Side-chain replacements in an antibody Fv against bacterial acylphosphatase

Target, bacterial acylphosphatase: MITANVLILGFVQGIGFRQFIKRNANRLGITGWVKNTEGNRVEAMFSGQKEKIEEMIKLCRKGPFLADIKRVDVEWEQSAQNFETFEIIL

Starting Fv, each chain numbered sequentially: VH: EVQLVQSGAEVKKPGSSVKVSCKASGGTFSSYYISWVRQAPGQGLEWMGVIRTSSGTPDYAQKFQGRVTITADESTSTAYMELSSLRSEDTAVYYCARELRFDPSDKGAYWGQGTLVTVSS VL: NFMLTQPHSVSESPGKTVTISCTRSSGSIDDLEVQWYQQRPGSAPTTVIYRNNKRPSGVPDRFSGSIDSSSNSASLTISGLKTEDEADYYCQSIDDDAAAIVFGGGTKLTVL

All structures and binding outcomes here come from a computer model, not from measurement.

1. What follows from heavy-chain p.Arg101Asp/p.Phe102Asp with light-chain p.Ile94Val/p.Ile101Leu? Arg101 touches target Phe11, Ile15 and Leu66 and salt-bridges Asp68, while Phe102 has no steady partner. Both isoleucines meet target Leu66. Result: The candidate ranks about level with the starting design, which remains the parent, the best design so far. The pose shifts and Asp101 loses contact, while Val94 and Leu101 rest on target Phe65. The arginine seems dispensable in this combination.

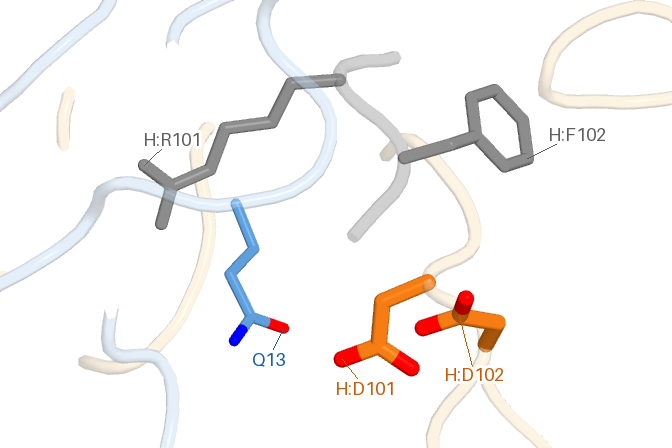
Heavy-chain p.Arg101Asp/p.Phe102Asp near target Gln13, with the parent overlaid on the new pose; old side chains are gray, new ones orange and target residues blue. These views use one predicted model apiece and draw its polar contacts as dashes; the text counts only contacts that most of the models share.

2. Heavy-chain Tyr33 touches target Leu66 and hydrogen-bonds to Asp68, and heavy-chain Val50 meets target Phe65 and Leu66. How does heavy-chain p.Tyr33Glu/p.Val50Ile/p.Asp106Leu with light-chain p.Ala100Leu fare, given that the other two sites make little or no contact? Result: It ranks far worse, with no reliable pose. A carboxylate near target Asp68 may be repelled, although any of the replacements could contribute.

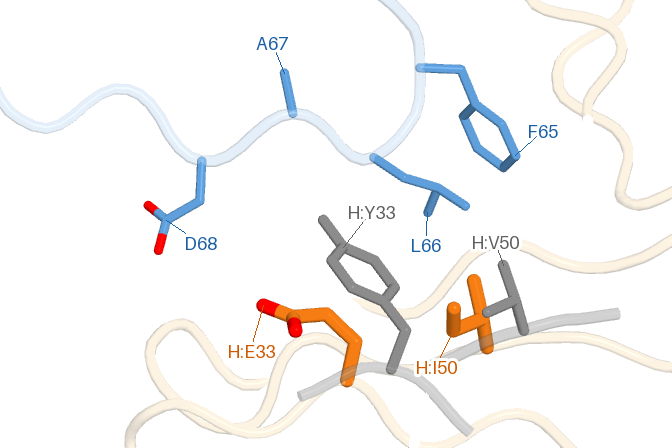
Heavy-chain p.Tyr33Glu/p.Val50Ile with target Phe65, Leu66 and Asp68.

3. Consider heavy-chain p.Arg101Tyr/p.Asp103Ile with light-chain p.Asp31Gly/p.Asp97Tyr. Arg101 pairs with target Asp68, Asp103 lies against target Phe11, Asp31 grazes target Gln19, and Asp97 meets target Arg23. What happens without these charges? Result: The candidate is far inferior by the score and cannot be placed confidently. Lost charge complementarity is a possible cause, but there are no dependable contacts to check.

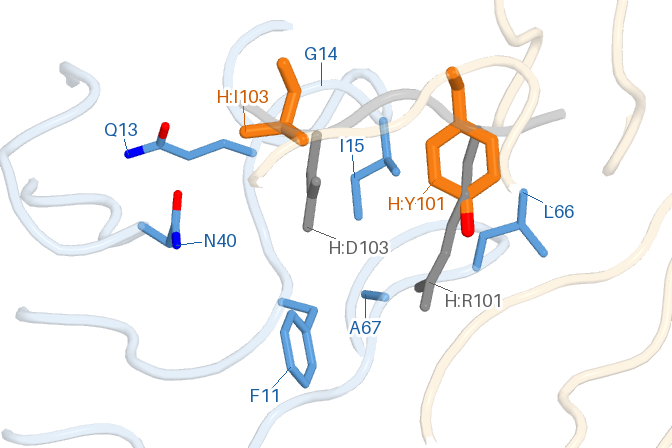
Heavy-chain p.Arg101Tyr/p.Asp103Ile with target Phe11, Ile15 and Leu66.

4. What is the effect of heavy-chain p.Leu100Tyr/p.Phe102Ala with light-chain p.Glu33Tyr/p.Asp97Glu? Neither heavy-chain residue has a steady contact. Glu33 touches target Gly14 and salt-bridges Arg18, and Asp97 leans on target Arg23. Result: This candidate is predicted to bind better and becomes the parent. Light-chain Tyr33 covers target Gln13 and Gly14, bonding backbone to backbone with the glycine. Glu97 gains a salt bridge to target Arg23, probably through its longer reach. Ala102 meets target Phe11, which Tyr100 brushes. No single replacement can take the credit.

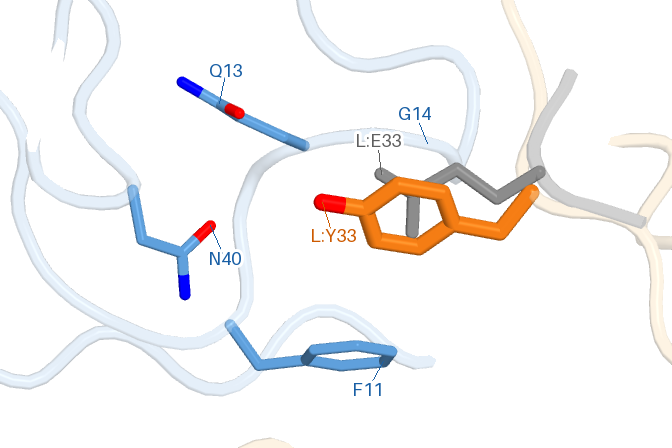
Light-chain p.Glu33Tyr near target Gln13 and Gly14, with the parent overlaid on the new pose.

5. Heavy-chain Arg52 now hydrogen-bonds to the backbone of target Ala67. Light-chain Tyr33 covers target Gln13 and Gly14, and light-chain Ala99 and Ile101 touch target Phe65. How does heavy-chain p.Arg52Ala with light-chain p.Tyr33Trp/p.Ala99Ile/p.Ile101Met compare? Result: It ranks far worse, and no trustworthy pose emerges. Losing the arginine's bond or crowding the light-chain contacts might be responsible.

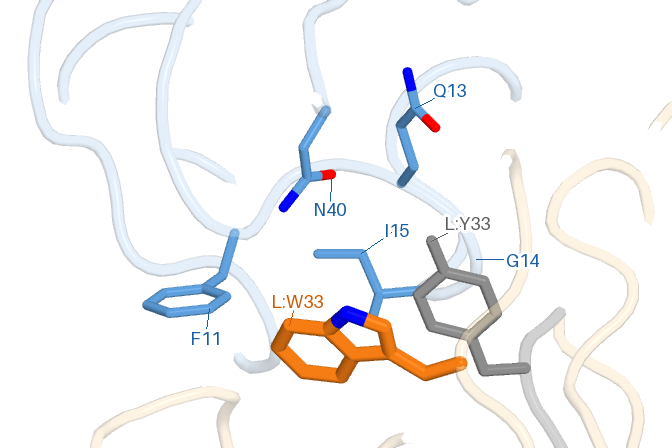
Light-chain p.Tyr33Trp with target Gln13, Gly14 and Ile15.

6. What does light-chain p.Tyr33Ser/p.Arg51Tyr/p.Asp96Ile/p.Glu97Asn do? Tyr33 sits on target Gln13 and Gly14, Arg51 skims target Phe11 and Asn40, and both acids salt-bridge target Arg23. Result: It is expected to reduce affinity greatly. In a shifted pose, Tyr51 bonds to the backbone of target Gln13, and Ile96 meets target Gly16, Phe20 and Pro64. However, Ser33 hardly reaches target Gly14, and Asn97 offers target Arg23 only a hydrogen bond. The lost packing and salt bridges probably outweigh the gains.

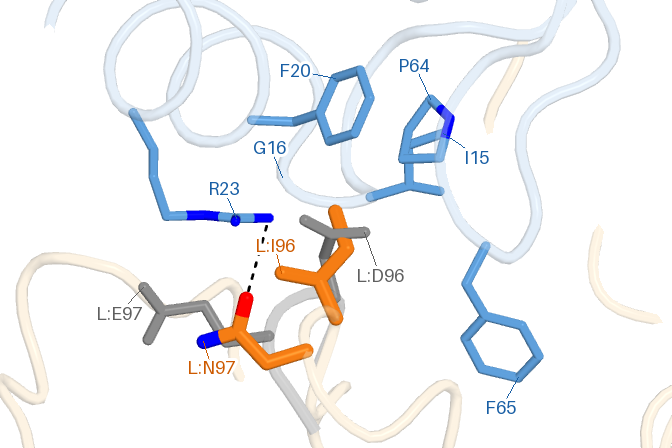
Light-chain p.Asp96Ile/p.Glu97Asn with target Gly16, Phe20, Arg23 and Pro64.

7. Light-chain Ala99 rests against target Phe65. What comes of p.Ala99Tyr alone? Result: The candidate is predicted to bind more weakly. Tyr99 still touches that ring, but light-chain Asp96 loses its contacts with target Pro64 and the Phe65 backbone. The bulky aromatic may displace its own loop without finding a new partner.

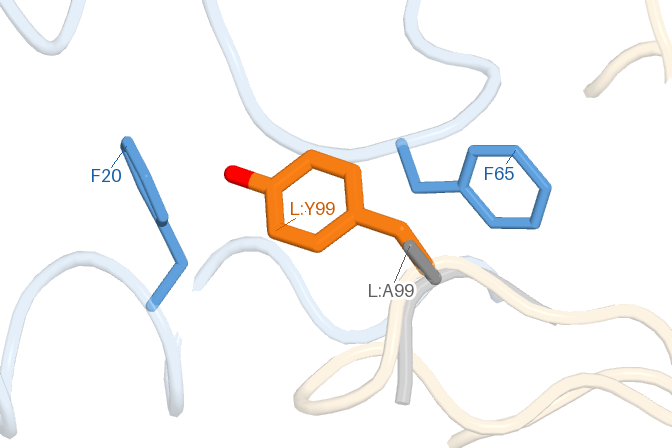
Light-chain p.Ala99Tyr with target Phe20 and Phe65.

8. How does heavy-chain p.Tyr33Ile with light-chain p.Tyr33Leu/p.Asp95Thr/p.Ala100Met rank? The heavy-chain tyrosine touches target Leu66 and bonds to the Ala67 backbone, and the light-chain tyrosine covers target Gln13 and Gly14. Asp95 and Ala100 graze target Phe65. Result: It ranks far worse and lacks a credible pose. Aliphatic side chains supply neither a flat ring nor a hydroxyl, which may matter, as may the added bulk at light-chain 100.

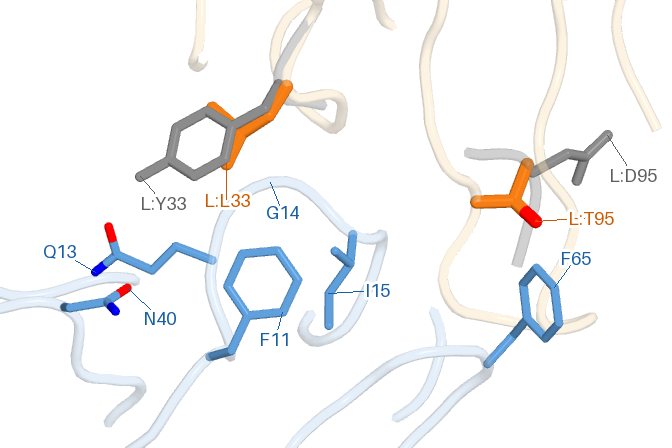
Light-chain p.Tyr33Leu/p.Asp95Thr, overlaid on the parent's pose, with target Gln13, Gly14 and Phe65.

9. Take heavy-chain p.Ser55Lys/p.Glu99Leu/p.Arg101Ser with light-chain p.Ala99Glu. Heavy-chain Ser55 and Glu99 have no steady partners, Arg101 touches target Phe11 and salt-bridges Asp68, and Ala99 meets target Phe65. What does rearranging these charges do? Result: The candidate is predicted to bind far more tightly and becomes the parent. Lys55 takes over the bridge to target Asp68, Ser101 only brushes target Phe11, and light-chain Glu99 stays against target Phe65. Leu99 makes no steady contact, but heavy-chain Tyr33 and Tyr100 gain packing on target Phe11 and Leu66 respectively. Removing the long arginine may let these rings settle, though its effect is not isolated.

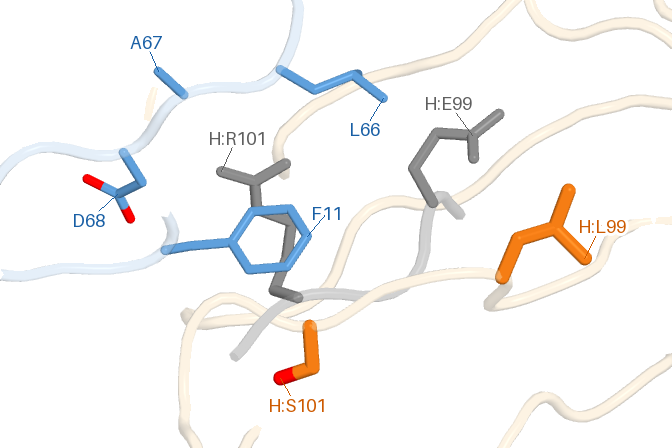
Heavy-chain p.Glu99Leu/p.Arg101Ser with target Phe11, Leu66 and Asp68.

10. Light-chain Asp31 now hydrogen-bonds along the target backbone from Ile15 to Arg18 and salt-bridges that arginine. What follows from p.Asp31His? Result: Predicted binding is essentially unchanged, and the parent is kept. His31 hydrogen-bonds to target Arg18 and lies against Arg18, Gln19 and Ile88. This packing may compensate for the aspartate's polar network.

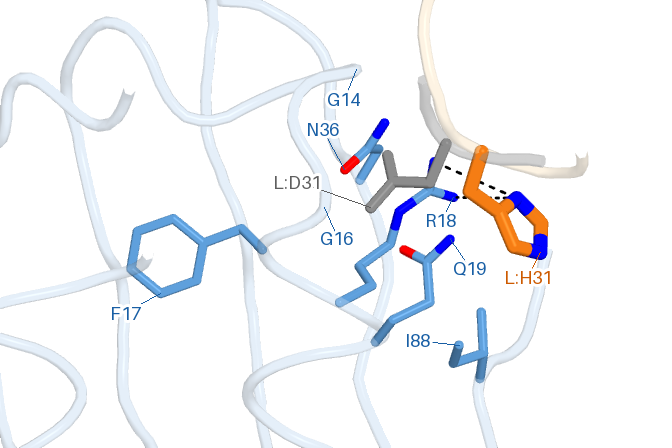
Light-chain p.Asp31His with target Gly16, Arg18, Gln19 and Ile88.

11. What about heavy-chain p.Val50Thr/p.Tyr100Trp/p.Ser101Arg with light-chain p.Glu97Lys? Val50 touches target Phe65, Tyr100 spans target Phe11 and Leu66, Ser101 skims target Phe11, and Glu97 pairs with target Arg23. Result: The candidate is inferior by the score. Arg101 regains its bridge to target Asp68, but Thr50 and Trp100 scarcely reach the target, and Lys97 sets a like charge beside target Arg23. Looser packing and charge repulsion both plausibly contribute.

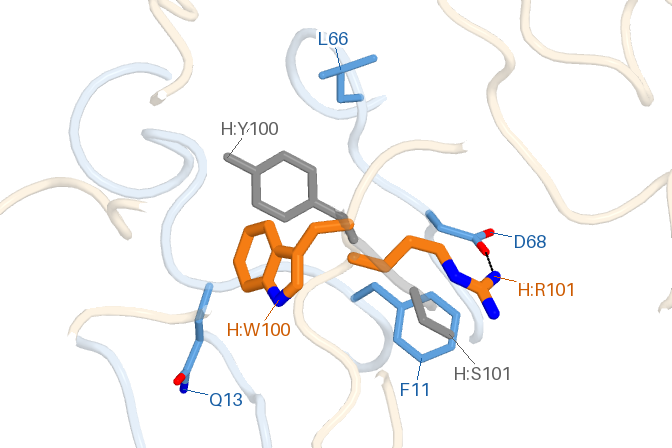
Heavy-chain p.Tyr100Trp/p.Ser101Arg with target Phe11, Gln13, Leu66 and Asp68.

12. Light-chain Ala100 makes only glancing contact with target Phe65. How does p.Ala100Tyr fare? Result: This lone replacement is expected to reduce affinity sharply. The new ring does lie on target Phe65, but heavy-chain Tyr33 leaves target Phe11, and light-chain Asp31 loses its backbone bonds to target Ile15 and Gly16. Bulk here seems to disturb the fit across both chains.

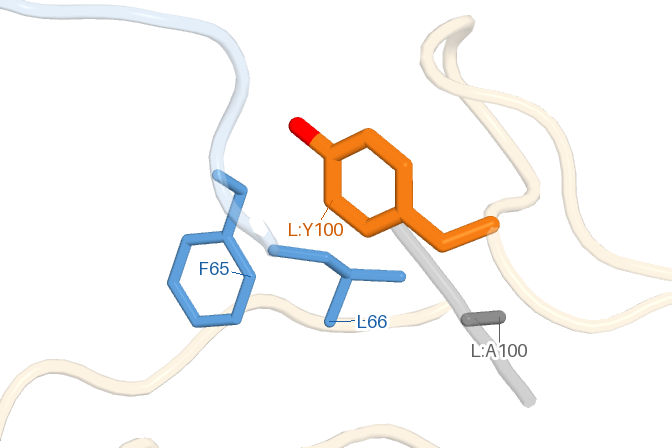
Light-chain p.Ala100Tyr with target Phe65 and Leu66.

13. Heavy-chain Tyr100 spans target Phe11 and Leu66, and heavy-chain Ala102 touches target Asp68. Light-chain Leu32 and Glu99 meet target Ile15 and Phe65 respectively. Where does heavy-chain p.Tyr100Leu/p.Ala102Phe with light-chain p.Leu32Ile/p.Glu99Pro rank? Result: It ranks worse than the parent. Phe102 reaches target Phe11, Leu66 and Asp68, and Pro99 retains target Phe65. Yet heavy-chain Leu100 and Tyr33 miss target Phe11, and Ile32 barely reaches target Ile15. The phenylalanine apparently cannot make up for those losses.

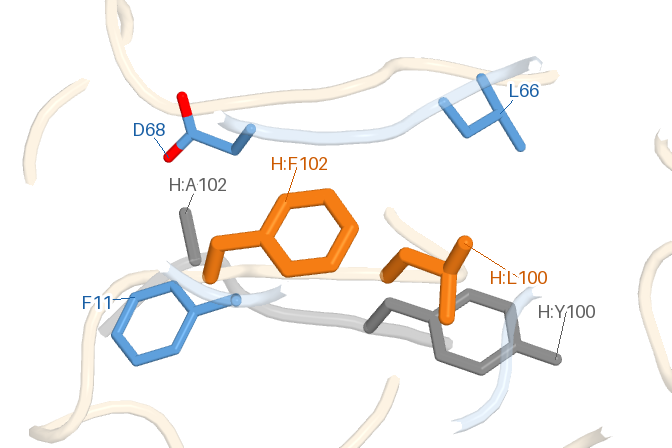
Heavy-chain p.Tyr100Leu/p.Ala102Phe with target Phe11, Leu66 and Asp68.

14. What happens with heavy-chain p.Tyr33Phe and light-chain p.Asp31Phe/p.Ala100Leu/p.Ile101Phe? This Tyr33 touches target Phe11 and Leu66 and bonds to the latter's backbone. Asp31 holds target Ile15 through Arg18, while Ala100 and Ile101 graze target Phe65. Result: The candidate is predicted to bind far worse. The pose moves, putting Phe33 on target Phe65 and Leu66, Leu100 on the former and Phe101 on the latter. Phe31 meets the same target residues as His31 did, without a hydrogen bond. Lost polar anchors and crowding at light-chain 100 are both plausible causes.

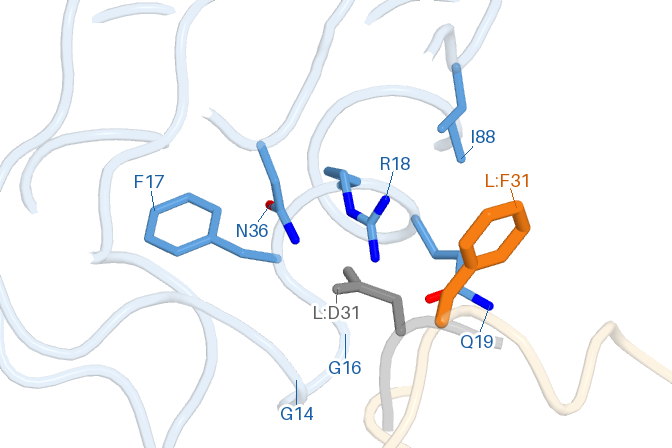
Light-chain p.Asp31Phe with target Arg18, Gln19 and Ile88.

15. Light-chain Asp96 forms a salt bridge with target Arg23. What is the effect of p.Asp96Ala? Result: It is expected to enhance affinity, and the candidate becomes the parent. Ala96 merely brushes target Ile15 and Phe65, so the contacts do not explain the gain. With light-chain Glu97 already paired to target Arg23, a second acid may cost more in lost hydration than it returns.

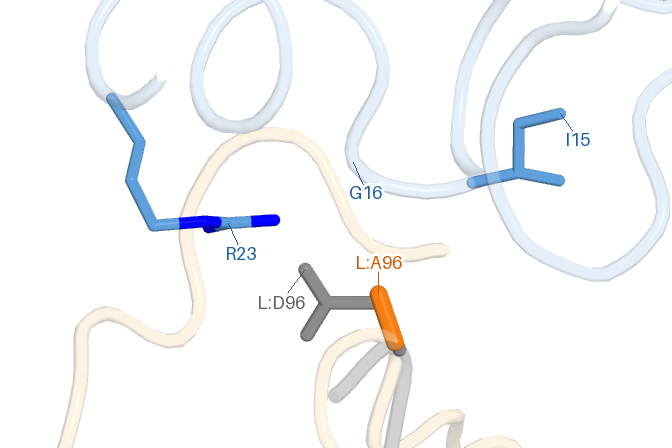
Light-chain p.Asp96Ala with target Ile15, Gly16 and Arg23.

16. How does heavy-chain p.Ala102Gly with light-chain p.Asp95Asn/p.Ala100Arg/p.Ile101Asp compare? Ala102 rests on target Asp68, and all three light-chain residues skim target Phe65. Result: It is far inferior by the score. The pose shifts, and Gly102 forms backbone bonds with target Val12 and Gln13. Asn95 and Arg100 hardly touch the target, Asp101 has no steady partner, and heavy-chain Tyr33 and Tyr100 lose target Phe11. New charges beside a hydrophobic patch may drive the rearrangement.

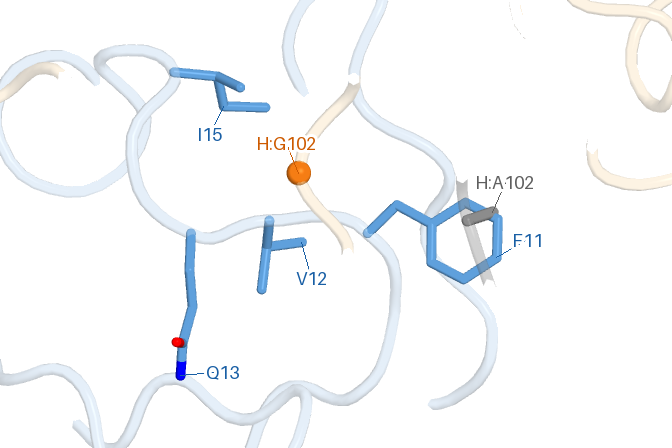
Heavy-chain p.Ala102Gly near target Phe11, Val12 and Gln13, with the parent overlaid on the new pose.

The best design is candidate 15, which ranks far better than the start and has a confidently predicted interface. It carries heavy-chain p.Ser55Lys/p.Glu99Leu/p.Leu100Tyr/p.Arg101Ser/p.Phe102Ala and light-chain p.Glu33Tyr/p.Asp96Ala/p.Asp97Glu/p.Ala99Glu.

Its sequence: VH: EVQLVQSGAEVKKPGSSVKVSCKASGGTFSSYYISWVRQAPGQGLEWMGVIRTSKGTPDYAQKFQGRVTITADESTSTAYMELSSLRSEDTAVYYCARLYSADPSDKGAYWGQGTLVTVSS VL: NFMLTQPHSVSESPGKTVTISCTRSSGSIDDLYVQWYQQRPGSAPTTVIYRNNKRPSGVPDRFSGSIDSSSNSASLTISGLKTEDEADYYCQSIDAEAEAIVFGGGTKLTVL

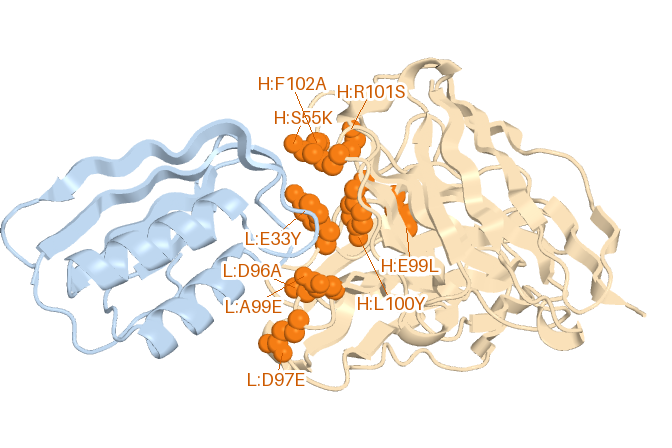
The final complex, with the target pale blue, the binder pale orange and side chains that differ from the start as orange spheres.

The predictions favor a binder that covers target Phe11, Phe65 and Leu66 closely. Heavy-chain Tyr33 and Tyr100 supply rings for target Phe11 and Leu66, while heavy-chain Trp47 and Val50 and light-chain Ile94 give target Phe65 a hydrophobic seat. Along the target's Gln13 to Arg18 stretch, the favored light chain has tyrosine at 33, leucine at 32 and a hydrogen-bonding aspartate or histidine at 31.

One opposite charge each appears sufficient for target Arg23 and Asp68. Light-chain Glu97 serves the first, and in the final model heavy-chain Arg52, rather than Lys55, serves the second. Small residues are favored at light-chain 96 and 100 and, on evidence from combined replacements only, at heavy-chain 101 and 102. The predictions argue against tyrosine at light-chain 99 and especially against bulk at light-chain 100, where every enlargement belongs to a far worse candidate. Less certainly, they discourage removing the interface tyrosines or facing target Arg23 with a positive charge.